Binding the edge of a cysteine hydrolase with a nanobody

The nanobody covers a patch of a Rhodospirillales cysteine hydrolase where a loop leads into a strand, with a helix alongside. The patch offers exposed backbone for hydrogen bonds, hydrophobic side chains and acidic groups. All structures and binding changes here are a computational model's predictions, not observations.

The target sequence is: MTNNALLIIDVQKGFINEYTRELPGKIEKLQNNYANVYAMQFINLEDSMFRKQLNWHKLSLNTQDTELAFKIRPDALVFSKYSYGATPEFIEYLQQQGITSIDVCGLSTDCCVAKIALDLFDNRILPKVLADYCASTAGCLVHKRALISLRHIIGKDNVI

The starting binder is: QVQLVESGGGLVQAGGSLRLSCAASGIIPDLQMMAWYRQDPGKQRALVARIIRSGAAKYDDSVKGRFTISRDNAKNTVHLQMNSLKPEDTAVYYCNAYSRALNKFYWGQGTQVTVSS

Computed backbone of the complex, before any changes:
Amino acid sequence: MTNNALLIIDVQKGFINEYTRELPGKIEKLQNNYANVYAMQFINLEDSMFRKQLNWHKLSLNTQDTELAFKIRPDALVFSKYSYGATPEFIEYLQQQGITSIDVCGLSTDCCVAKIALDLFDNRILPKVLADYCASTAGCLVHKRALISLRHIIGKDNVI
Amino acid sequence: QVQLVESGGGLVQAGGSLRLSCAASGIIPDLQMMAWYRQDPGKQRALVARIIRSGAAKYDDSVKGRFTISRDNAKNTVHLQMNSLKPEDTAVYYCNAYSRALNKFYWGQGTQVTVSS
Repeated sequence: MTNNALLIIDVQKGFINEYTRELPGKIEKLQNNYANVYAMQFINLEDSMFRKQLNWHKLSLNTQDTELAFKIRPDALVFSKYSYGATPEFIEYLQQQGITSIDVCGLSTDCCVAKIALDLFDNRILPKVLADYCASTAGCLVHKRALISLRHIIGKDNVI
Repeated sequence: QVQLVESGGGLVQAGGSLRLSCAASGIIPDLQMMAWYRQDPGKQRALVARIIRSGAAKYDDSVKGRFTISRDNAKNTVHLQMNSLKPEDTAVYYCNAYSRALNKFYWGQGTQVTVSS
């Protein structure tokens, strides 16, 4: 582990399937290696493009499937998001903490992980994507292709 | 507009104590985190202490053992007990909070703490 901070993306009950079921337990152990732990919690708002364009209605506010799928540390901070990417509020918070590099894990490698890695990159916060601690709800091949793309766009040394 | 309102700042001699308090002027749902930051002239605000709803707290190394952050979840208030104050603790102290339900940070207007030799 290369950083004092860990960002855990969308490891929520509604995203757990046959391809992702091992990840919560791994992340529950991983978090103990960091001084600072942050988590993103996706919420699918009533007016979302996920509902309109993808006919996808899971992760609605106040449903069980929004709950984190692991026992997060009691000293961790959990931020809500309503889209694929990092919120401006979260980016601003990291900058105010003086964070310039952060380890990234979670779901899905090809979706929110990739988008947030780029959001961090664009805001001069170096994302270190932990390949063994990411997964895709779409399966292993999608995950592997996403890692290839991430190595290209954020650098091979930053997908570890 | 709901605002955070600080109180308890002022002038104190080195070795003395102050207790800062902060409350919202209205209802803010789901305050996951409350915190105190300090700002020195010409510098960015820096975290002094943060406490989450569970009571778990973090402190800047320079204040560990001297400052204690606490919160009252029923009243949505946060306090900073500042003991063994030093001249280098002189700064403007800001209350900060994060509502997870609203995905919004709140800031107070700040309260001056001045520690004389």

Residues are numbered sequentially along each chain, not by an antibody scheme. The binder's CDR2 loop meets the target loop around Asp75, CDR1 and CDR3 lie along the strand from Leu77 to Ser80, and CDR3 also reaches Glu89 and Tyr93 on the helix. Each variant is compared with the parent sequence, the best design up to that point.

We begin with threonine in place of the binder's Arg100, a CDR3 residue that rests against target Val78 and hydrogen-bonds through its backbone to Ser80. The target is predicted to be bound less well than by the parent. No reliable arrangement of the complex emerges. Short, branched threonine probably cannot cover Val78 as a long side chain does.

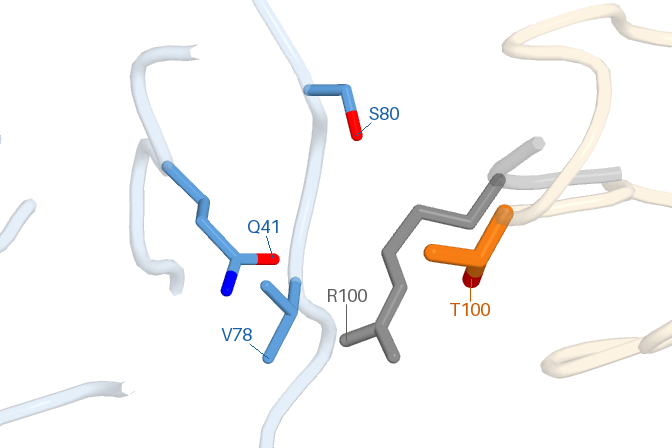
Threonine in place of Arg100 near target Gln41, Val78 and Ser80, with the old side chain gray, the new one orange and target residues blue. Each close-up shows one of several predicted models, with close polar atoms joined by dashes; the text follows the consensus of the predictions, so the two can differ.

In CDR1, leucine goes in place of Gln32, which touches target Leu77 and hydrogen-bonds to the Val78 backbone. This variant is expected to fall short of the parent. Its placement is uncertain, but leucine's side chain cannot make that bond, which may explain the loss.

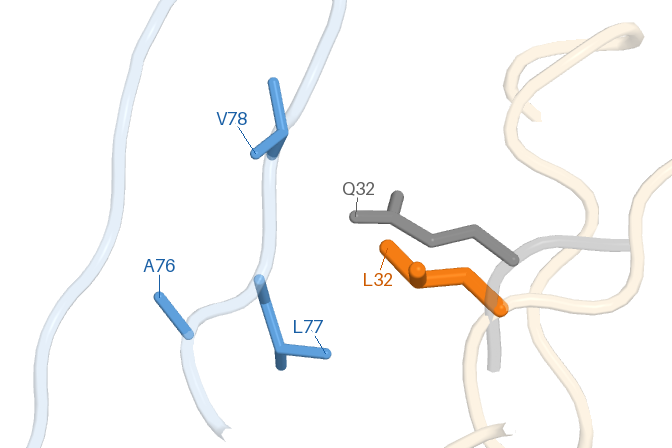
Leucine in place of Gln32, beside target Leu77 and Val78.

Next comes methionine in place of Asn103, which contacts target Ser80 and Tyr82 and hydrogen-bonds to the Ser80 backbone. The change produces roughly equivalent predicted binding, and the parent stays. Methionine lies along Ser80, Lys81 and Tyr82, perhaps making up in surface contact for the missing bond.

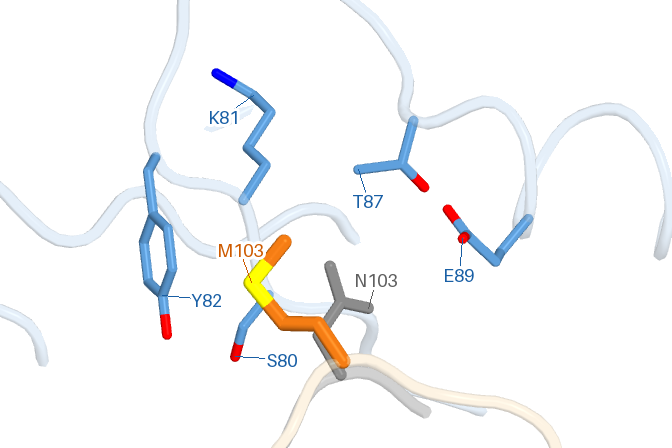
Methionine in place of Asn103, near target Ser80, Lys81 and Tyr82.

With methionine in place of Arg100, the residue over target Val78 and Ser80, the binder is predicted to bind more tightly. Methionine keeps both contacts and adds one with target Gln41, although the binder's Gln32 loses its hydrogen bond. A slender, flexible side chain seems to fit this spot. This variant becomes the parent.

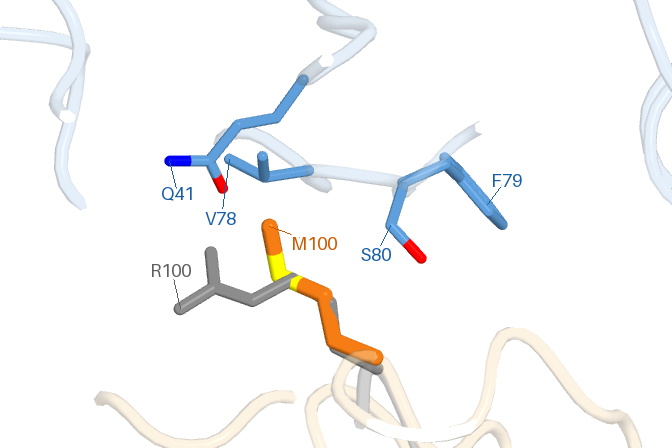
Methionine in place of Arg100, near target Gln41, Val78 and Ser80.

In CDR2, Ile52 leans against target Asp75 and Leu77. With aspartate in its place, computed affinity moves downward. The model cannot settle on a complex, plausibly because a hydrophobic contact has given way to a negative charge beside Asp75.

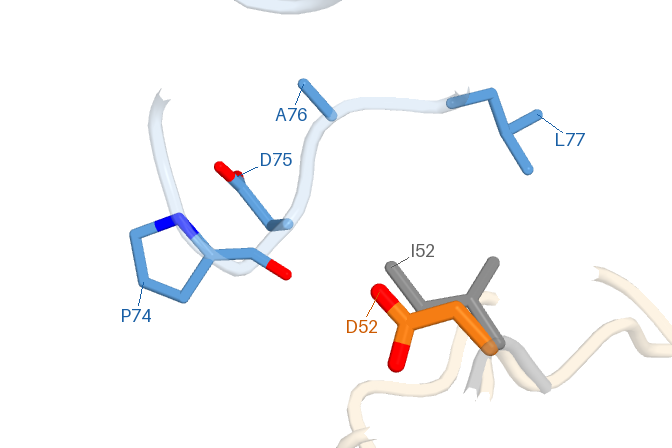
Aspartate in place of Ile52, overlaid on the parent's pose near target Asp75 and Leu77.

Now take leucine in place of Ala101, whose backbone hydrogen-bonds to target Tyr82. The target is expected to be bound more weakly. No dependable structure results, though the extra bulk may displace this part of CDR3.

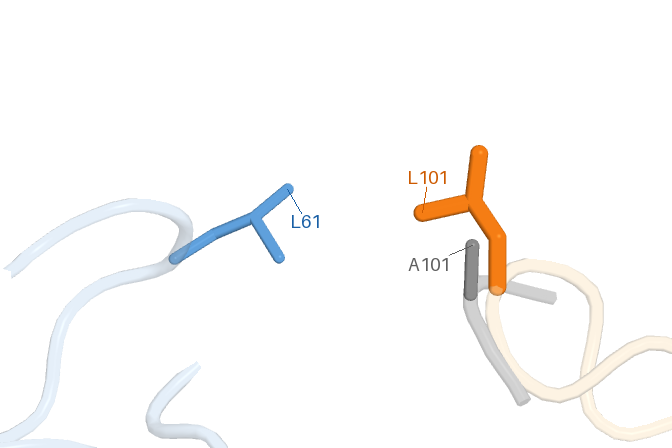
Leucine in place of Ala101, with target Leu61.

The binder's Phe105 sits against target Phe79, Glu89 and Tyr93. Given proline in its place, the variant is expected to fall far short of the parent. Its position on the target is unresolved. Proline removes an aromatic ring and constrains the backbone, and either could be costly.

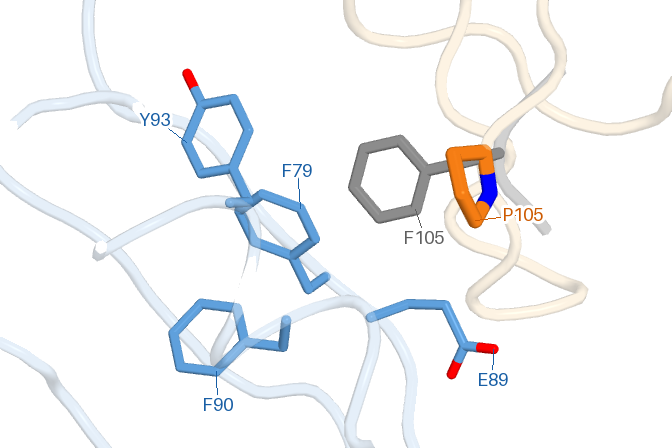
Proline in place of Phe105, overlaid on the parent's pose near target Phe79, Glu89 and Tyr93.

Glycine in place of Asn103, which bonds to the target's Ser80 backbone and touches Tyr82, produces looser predicted binding. The model offers no firm placement. Since methionine is tolerated here, the likely problem is lost side-chain contact or added loop flexibility.

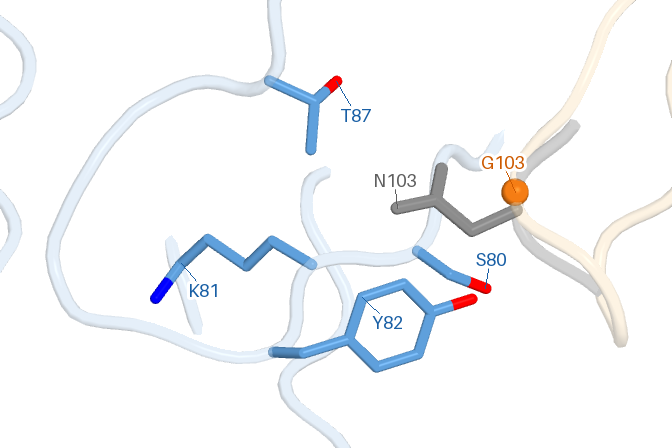
Glycine in place of Asn103, near target Ser80 and Tyr82.

One variant combines glutamine in place of Tyr98 with isoleucine in place of Met100. Tyr98 contacts target Phe79 and hydrogen-bonds to Ser80, while Met100 meets Gln41, Val78 and Ser80. This binder is predicted to bind far less tightly, with no clear binding geometry. Losing the ring could hurt, as could isoleucine's threonine-like branching, but the effects cannot be separated.

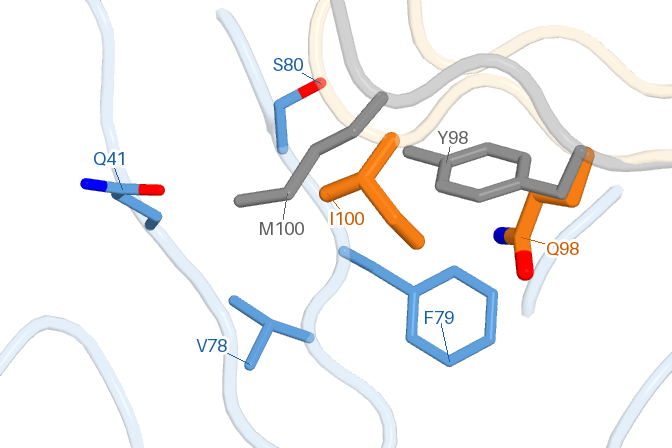
Glutamine in place of Tyr98 and isoleucine in place of Met100, overlaid on the parent's pose near target Val78, Phe79 and Ser80.

Another pairs arginine in place of Met100, by target Gln41, Val78 and Ser80, with aspartate in place of Asn103, by Ser80 and Tyr82. Computed affinity drops sharply, and the arrangement is uncertain. Arginine undoes an earlier gain, and aspartate may bring negative charge near target Glu89, so both could contribute.

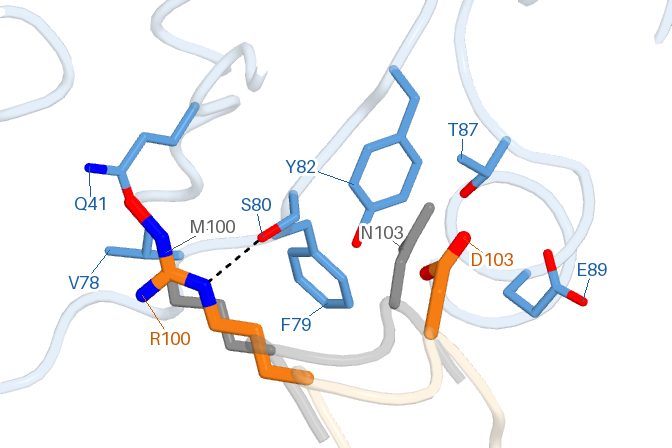
Arginine in place of Met100 and aspartate in place of Asn103, near target Val78, Ser80, Tyr82 and Glu89.

Ser54 in CDR2 hydrogen-bonds to the backbone of target Pro74. With phenylalanine in its place, the target is predicted to be bound far less well. No trustworthy complex appears. The ring cannot make serine's bond and may crowd the target loop.

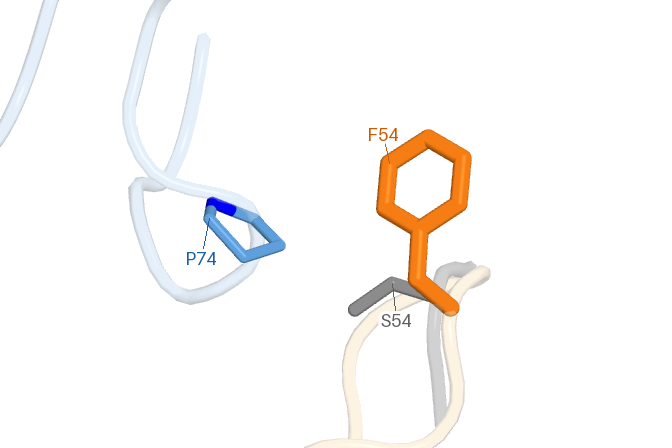
Phenylalanine in place of Ser54, overlaid on the parent's pose beside target Pro74.

The binder's Leu102 only grazes target Tyr82. Given isoleucine in its place, the variant is expected to fall well below the parent. The model finds no convincing placement, and the contacts do not explain so large an effect.

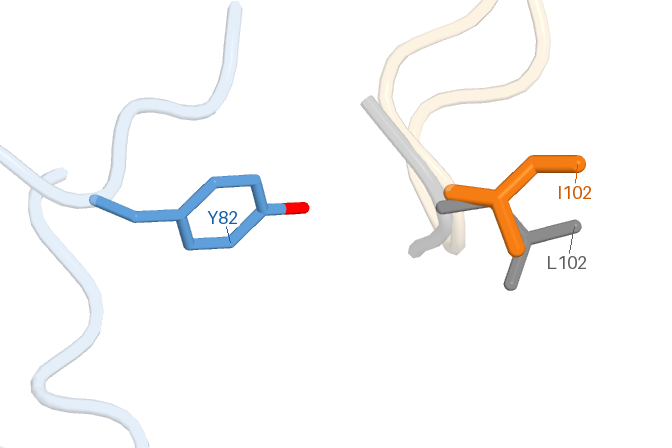
Isoleucine in place of Leu102, beside target Tyr82.

Leucine in place of Ser54, the partner of target Pro74, produces much looser predicted binding, again without a settled structure. Both replacements here are larger and nonpolar, suggesting a need for small size, a hydroxyl group or both.

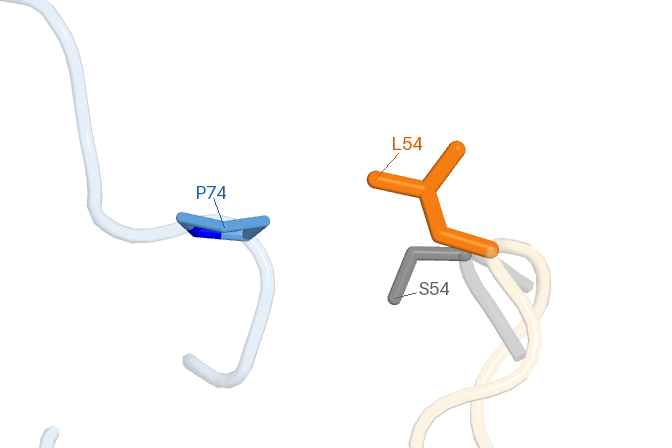
Leucine in place of Ser54, overlaid on the parent's pose beside target Pro74.

With leucine in place of Ile52, which meets target Asp75 and Leu77, the binder is predicted to bind more tightly. Leucine retains only the Asp75 contact, so the contacts do not explain the gain. It does keep the position uncharged, unlike aspartate, and its shape may fit better. The change is carried forward.

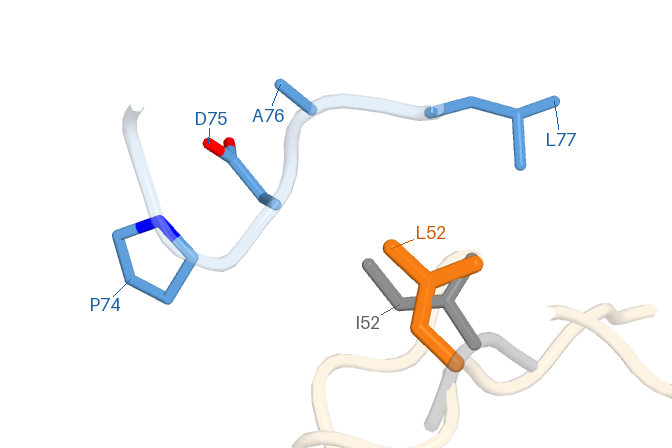
Leucine in place of Ile52, near target Asp75 and Leu77.

Under a change to lysine in place of Met100, which touches target Gln41 and Val78 and bonds through its backbone to Ser80, computed affinity moves upward. Lysine preserves these contacts and adds hydrogen bonds to Gln41 and Ser80. It probably combines methionine's slender reach with a polar tip that fits better than arginine's broad one. Lys100 joins the parent sequence.

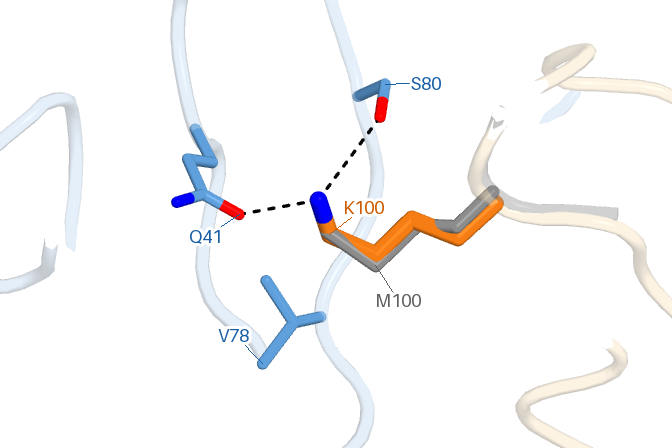
Lysine in place of Met100, near target Gln41, Val78 and Ser80.

In this parent, Asn103 contacts target Tyr82 and Glu89 and hydrogen-bonds to Glu89. With aspartate alone in its place, the target is expected to be bound less well. Aspartate touches Ser80 and Tyr82 but loses Glu89, probably because it cannot donate the hydrogen bond and the two negative charges repel.

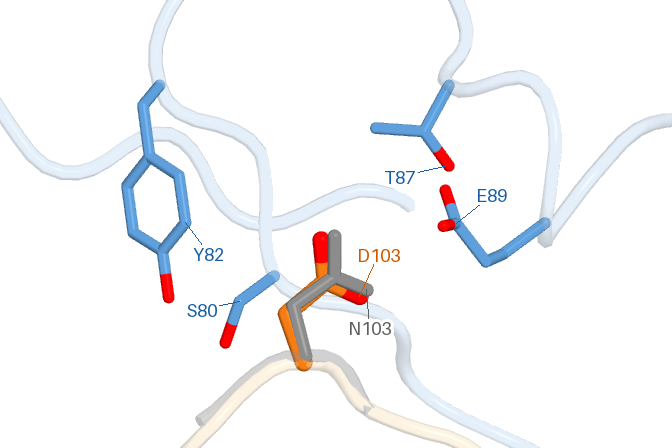
Aspartate in place of Asn103, near target Ser80, Tyr82 and Glu89.

In CDR2, histidine in place of Arg50 comes together with serine in place of Arg53. Arg50 hydrogen-bonds to the target's Asp75 backbone, while Arg53 has no lasting contact. The variant is expected to surpass the parent, and both changes are kept. His50 just brushes target Tyr93, and Ser53 makes no stable contact. The binder's Lys58 loses a bond to the target's Ala35 backbone, and Lys100 no longer nestles against Gln41, though it still hydrogen-bonds there. These contacts do not explain the gain, and neither change can be credited alone.

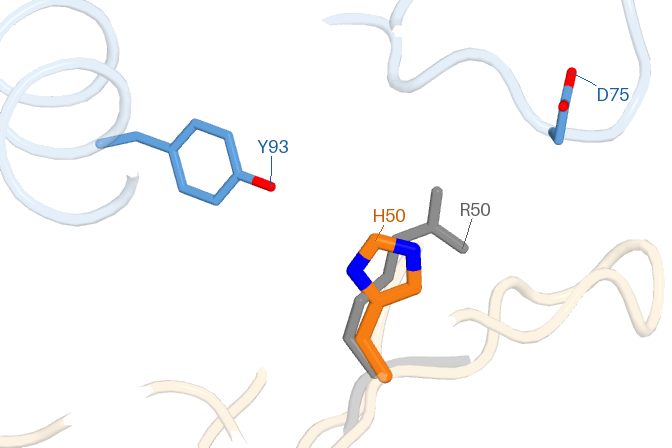
Histidine in place of Arg50, near target Asp75 and Tyr93.

This variant, with His50, Leu52, Ser53 and Lys100, is the best overall. It is predicted to bind far better than the starting design, and its interface is modelled with confidence.

Its sequence is: QVQLVESGGGLVQAGGSLRLSCAASGIIPDLQMMAWYRQDPGKQRALVAHILSSGAAKYDDSVKGRFTISRDNAKNTVHLQMNSLKPEDTAVYYCNAYSKALNKFYWGQGTQVTVSS

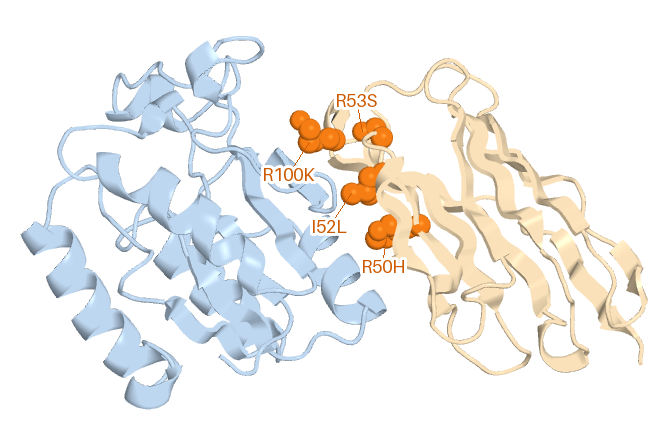
The final complex, with the target pale blue, the binder pale orange and side chains that differ from the start as orange spheres.

The predictions favor a binder that follows the target's strand with both hydrophobic contact and hydrogen bonds. Binder position 100 wants a long, unbranched side chain, best of all lysine, to cover Val78 and reach Gln41. Gln32 suits the Val78 backbone, and aromatic Tyr98 and Phe105 suit the surface around Phe79, although Tyr98 is never changed alone. At the target's Pro74 and Asp75, the preference is for small, polar Ser54 and hydrophobic Leu52, with His50 and Ser53 supported only as a pair. Position 103 accepts neutral asparagine or methionine beside Tyr82.

The predictions argue against negative charge facing Asp75 or Glu89, bulky nonpolar groups at 54, branching near the backbone at 100 or 102, leucine at 32 or 101, glycine at 103 and proline at 105.